Student: The starting design is an antibody Fv against a DUF4248 domain-containing protein from Chitinophaga.

Target: MKEKEAFRIKAMNTKELANSYGVSRRVFNTWLQPFIADIGPRRGHYFTTLQVKMILDKLGPYNLGAE

Starting design: VH: QVQLQQSGAELSKPGASVKMSCKASGYTFAFYFMHWIKQRPGQGLEWIGYILAKRGKIEYNQNFKDKATLTADKSSSTAYMELSSLTSEDSAVYYCARQELPYLYWGQGTTLTVSS VL: DIQLTQSPSSLAVSAGDNVTMSCKSSQSVFSEITDKNQLAWYQQKPGQSPKLLIYWASTRESGVPDRFTGSGSGTDFTLTISRVQVEDLAIYYCHQMYSPPTFGGGTKLEIK

How does it sit?

Tutor: Every structure and outcome here comes from prediction, not from an assay. H: and L: mark the heavy and light chains, each numbered sequentially, and unprefixed residues are the target's. The heavy chain surrounds Trp31 and Pro34, with H:Arg55 hydrogen-bonding to the backbone of Leu59 and Pro61. The light chain covers Gln33 through Ala37 and reaches Pro41 and Phe47. This design is our reference until a step improves on it.

Student: What does H:L101A do?

Tutor: It is expected to hurt. H:Leu101, in CDR-H3, rests against Asn29 and Thr30. Alanine offers less surface, but this variant cannot be placed reliably, so the cause is uncertain.

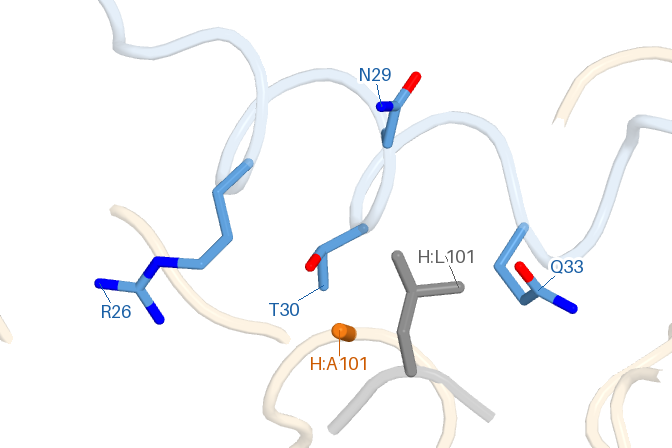
H:L101A near Arg26, Asn29, Thr30 and Gln33, with the old side chain gray, the new one orange and target residues blue. Here and below, any dashes link polar atoms that lie close in one sampled model; the text counts only contacts that most of the models share.

Student: And L:E32L with L:Y98W?

Tutor: Predicted affinity is much lower. L:Glu32 lay against Pro41, and L:Tyr98 against Ile36 and Ala37. One swap removes a charge and the other enlarges a ring, but the resulting pose is too uncertain to explain the drop.

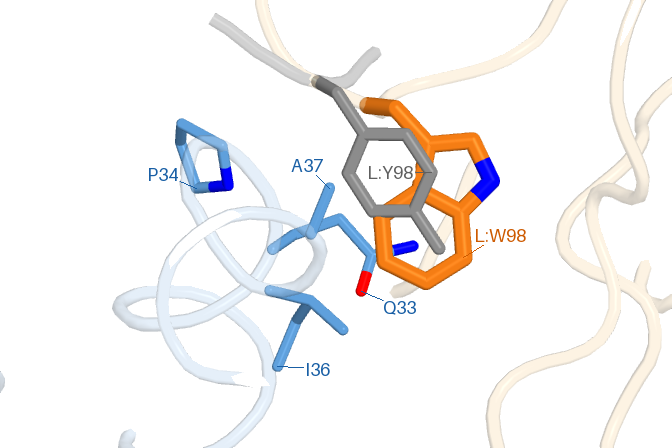
L:Y98W beside Gln33, Pro34, Ile36 and Ala37.

Student: What about H:R55K plus H:L101F?

Tutor: That pair is expected to hurt badly. Lysine lacks the flat, hydrogen-bonding guanidinium group that suits H:Arg55 to its site by Tyr21, Trp31 and the target backbone. Phenylalanine adds bulk by Asn29 and Thr30. No dependable pose emerges, and either swap could be responsible.

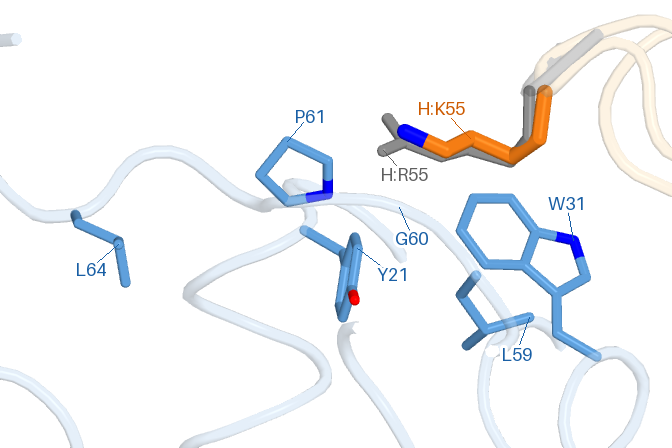
H:R55K among Tyr21, Trp31, Leu59 and Pro61.

Student: Suppose we combine H:F31M and H:L52W.

Tutor: Predicted affinity is lower. H:Phe31 touched Val27 and made a backbone hydrogen bond to Trp31, which H:Leu52 also touched. Losing one ring or crowding in another might matter, but the new arrangement is unresolved.

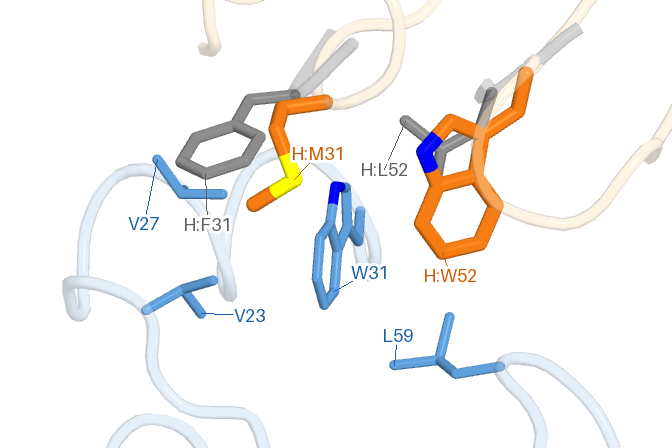
H:F31M and H:L52W around Val23, Val27, Trp31 and Leu59.

Student: How do H:F31H and H:K57R fare?

Tutor: Together they are expected to help, and both enter the reference. H:His31 preserves the old contacts. H:Arg57 stays against Phe35 and Lys58, though it loses a hydrogen bond to the Lys58 backbone and brings like charges close. H:Tyr32 now meets Val27 and H:Lys54 meets Val23, while L:Ser99 leaves Phe35. Those new contacts may contribute, but neither swap can be credited alone.

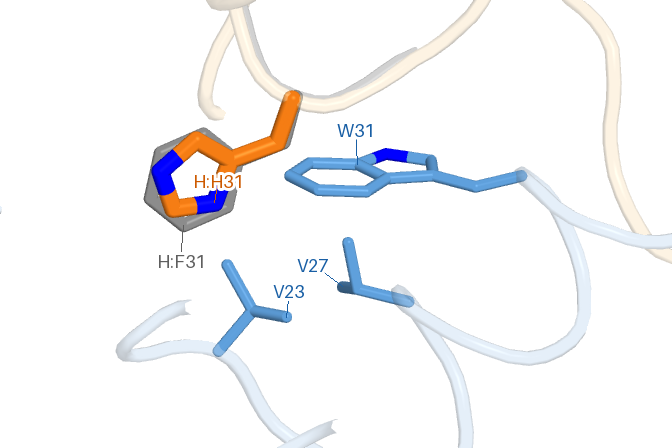
H:F31H next to Val23, Val27 and Trp31.

Student: What happens with H:Y32H?

Tutor: This swap is expected to hurt. Tyrosine leans on Val27, whereas histidine has no lasting contact with the target. The smaller, more polar ring probably covers that hydrophobic spot poorly.

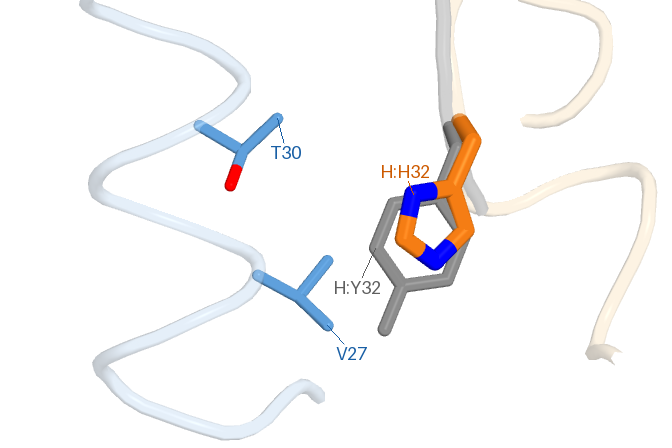
H:Y32H near Val27 and Thr30.

Student: And L:S99R, in CDR-L3?

Tutor: Predicted affinity is much higher, so it joins the reference. Serine touched Pro34 and shared a backbone hydrogen bond with it. Arginine instead lies along Ala37 and forms a salt bridge with Asp38, the likely source of the gain. Neighbors shift too: H:Tyr32 picks up Thr30 and L:Ser31 picks up Ile36, while H:Lys54 leaves Val23.

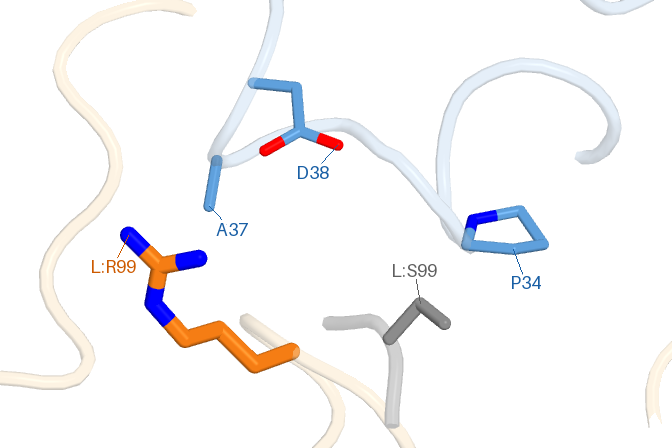
L:S99R with Pro34, Ala37 and Asp38.

Student: What comes of H:F33W with H:L101Q?

Tutor: The combination is expected to hurt. Tryptophan keeps phenylalanine's contacts with Trp31 and Pro34, adds Thr30 and Phe35, and hydrogen-bonds to the backbone of Thr30 and Trp31. However, glutamine only grazes the patch leucine covered, and H:Tyr32 loses Val27. The swaps cannot be separated, but extra contacts at one position do not guarantee a better design.

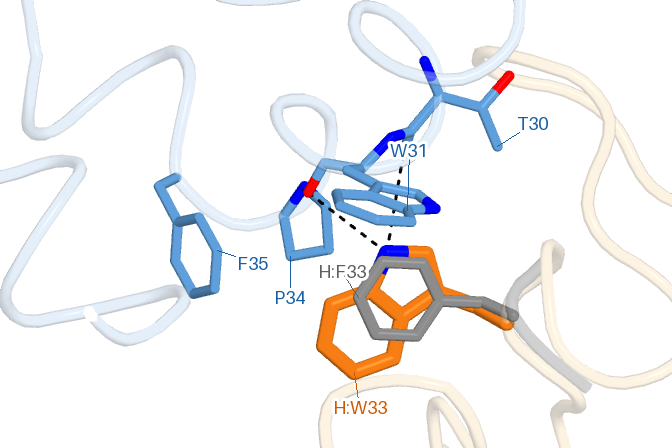
H:F33W against Thr30, Trp31, Pro34 and Phe35.

Student: Does L:I33L change anything?

Tutor: It is expected to help, and the reference takes it on. In CDR-L1, isoleucine touched Ile36, Ile39 and Gly40. Leucine keeps both isoleucines and trades Gly40 for Arg42 and Phe47. The side chains are the same size, so branching farther from the backbone probably fits this largely hydrophobic patch better.

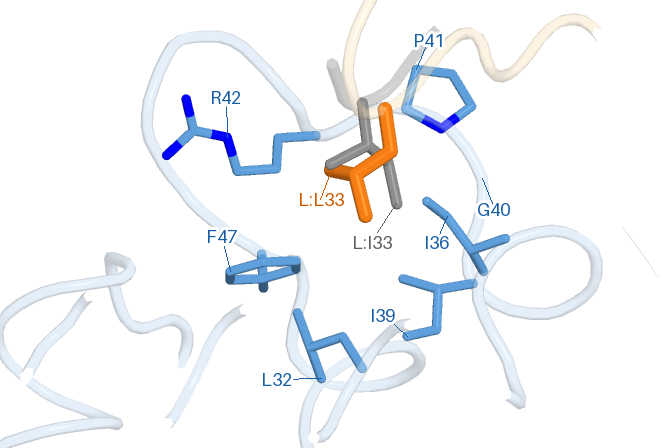
L:I33L among Ile36, Ile39, Gly40, Arg42 and Phe47.

Student: How about H:L52R?

Tutor: Predicted affinity is far lower. Leucine sat against Trp31, but arginine merely brushes Trp31 and Leu59. H:Arg55 also loses Tyr21 and Trp31, although it gains Gly60. Another long, positive side chain in CDR-H2 may displace its neighbor from that aromatic site.

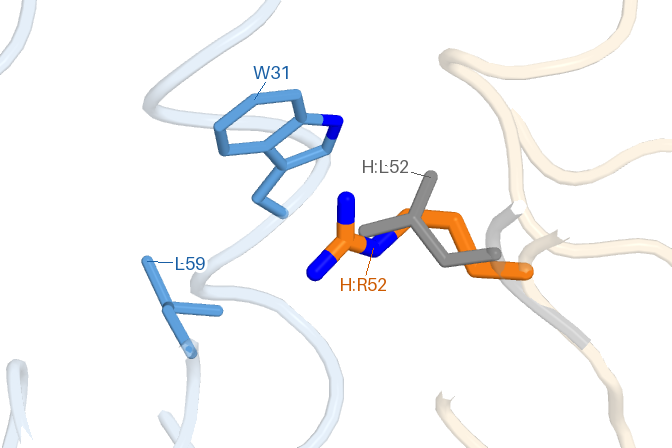
H:L52R near Trp31 and Leu59.

Student: And L:Y98H?

Tutor: Predicted affinity is about the same, so the reference keeps tyrosine. Histidine gives up Ile36, stays against Ala37 and adds a backbone hydrogen bond with it. The loss and gain may offset each other.

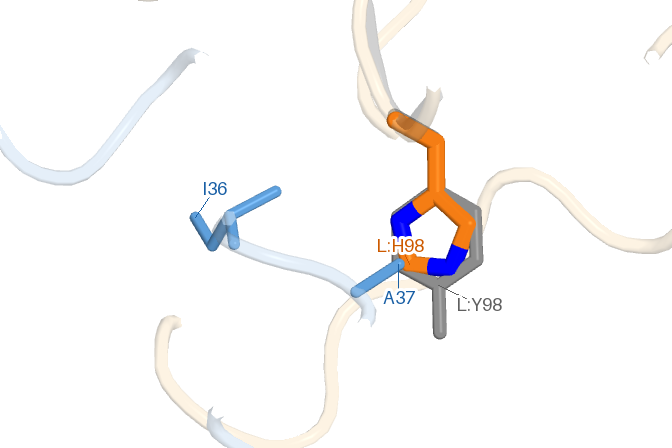
L:Y98H beside Ile36 and Ala37.

Student: What does L:D35E bring?

Tutor: No real change is expected, and the swap is not kept. Neither acid makes steady contact with the target, so the extra length probably has nothing to reach.

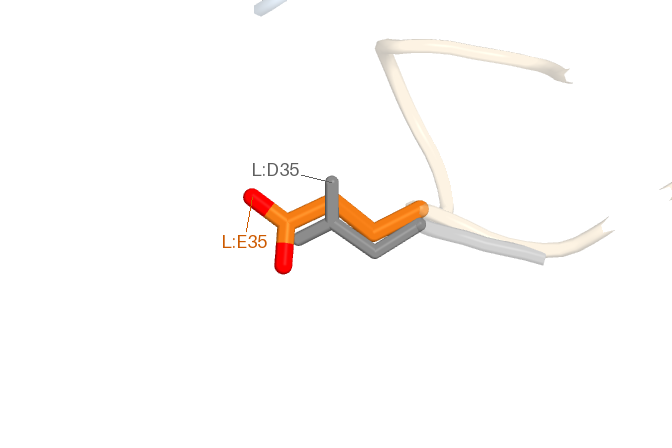
L:D35E, with no target residue close enough to be drawn.

Student: What about H:E100W?

Tutor: It is expected to hurt severely. H:Glu100, in CDR-H3, forms a salt bridge with Arg26. Tryptophan still touches Arg26, but apparently a neutral ring cannot replace the charge pairing.

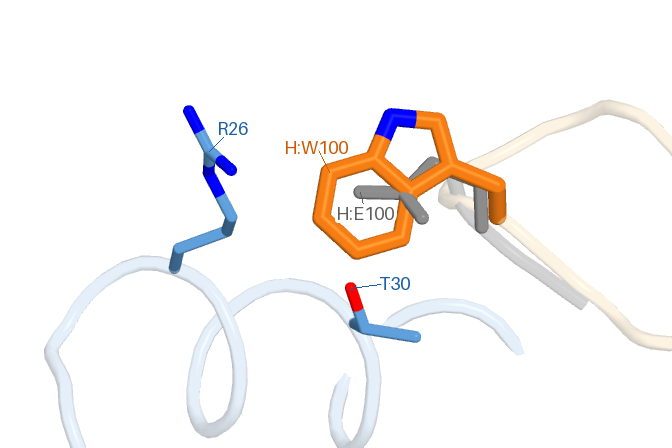
H:E100W with Arg26 and Thr30.

Student: And H:L101A on the current reference?

Tutor: This time predicted affinity is essentially unchanged, and leucine stays. Alanine loses Asn29 and Thr30 and only skims Gln33. The same swap was unfavorable in the starting design, so perhaps the intervening changes make the interface less dependent on this position.

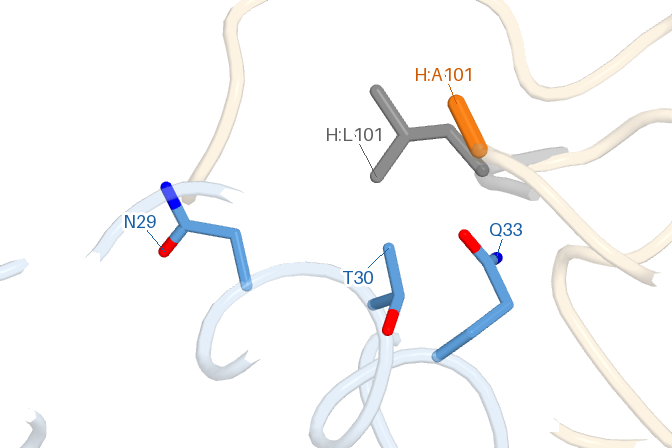
H:L101A near Asn29, Thr30 and Gln33.

Student: How does L:S31A fare?

Tutor: It is expected to make little difference and is not adopted. Alanine touches Ile36 as serine did, though L:Tyr98 loses its own contact there. The hydroxyl seems dispensable.

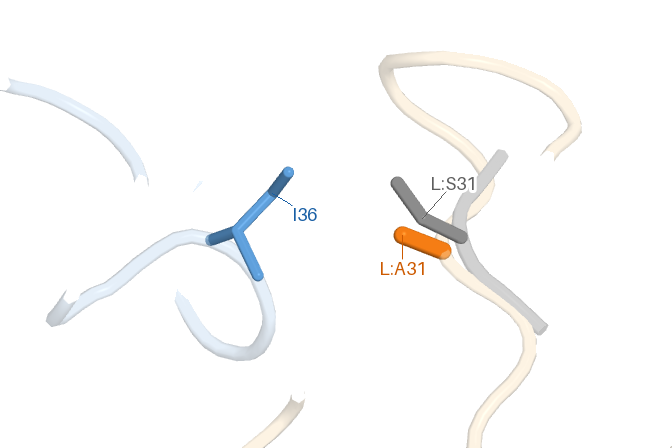
L:S31A beside Ile36.

Student: Which design comes out best?

Tutor: The one carrying H:F31H, H:K57R, L:S99R and L:I33L. Its predicted affinity is much higher than the starting design's, and its interface is modelled with confidence.

Its sequence: VH: QVQLQQSGAELSKPGASVKMSCKASGYTFAHYFMHWIKQRPGQGLEWIGYILAKRGRIEYNQNFKDKATLTADKSSSTAYMELSSLTSEDSAVYYCARQELPYLYWGQGTTLTVSS VL: DIQLTQSPSSLAVSAGDNVTMSCKSSQSVFSELTDKNQLAWYQQKPGQSPKLLIYWASTRESGVPDRFTGSGSGTDFTLTISRVQVEDLAIYYCHQMYRPPTFGGGTKLEIK

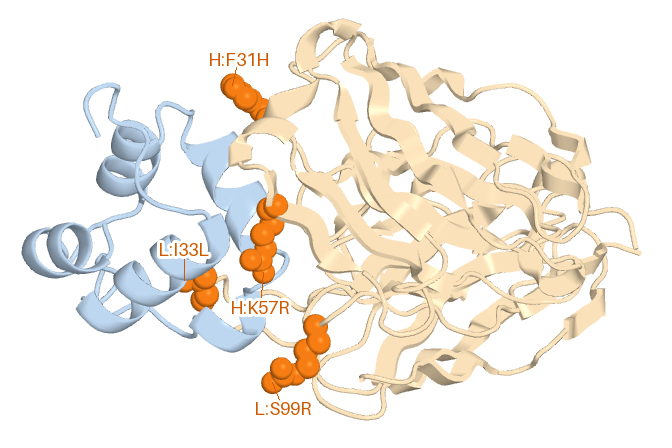
The whole final complex, with the target pale blue, the binder pale orange and side chains that differ from the start as orange spheres.

Student: So what does this target want from a binder?

Tutor: The predictions favor complementary charges: arginine at L:99 for Asp38, and glutamate at H:100 for Arg26. They also favor well-fitted nonpolar contact, with leucine at L:33 against Ile36, Ile39 and Phe47, tyrosine at H:32 against Val27, and leucine at H:52 against Trp31. H:Phe33 and H:Arg55 flank Trp31 too, while H:His31 and H:Arg57 are supported only as a pair.

L:31, L:35 and L:98 tolerate the modest single swaps tried, and H:101 accepts alanine only in the improved design. The predictions argue against arginine at H:52, histidine at H:32 and trading the H:100 charge for bulk. Every step that introduces tryptophan also lowers predicted affinity, though only H:E100W tests it alone.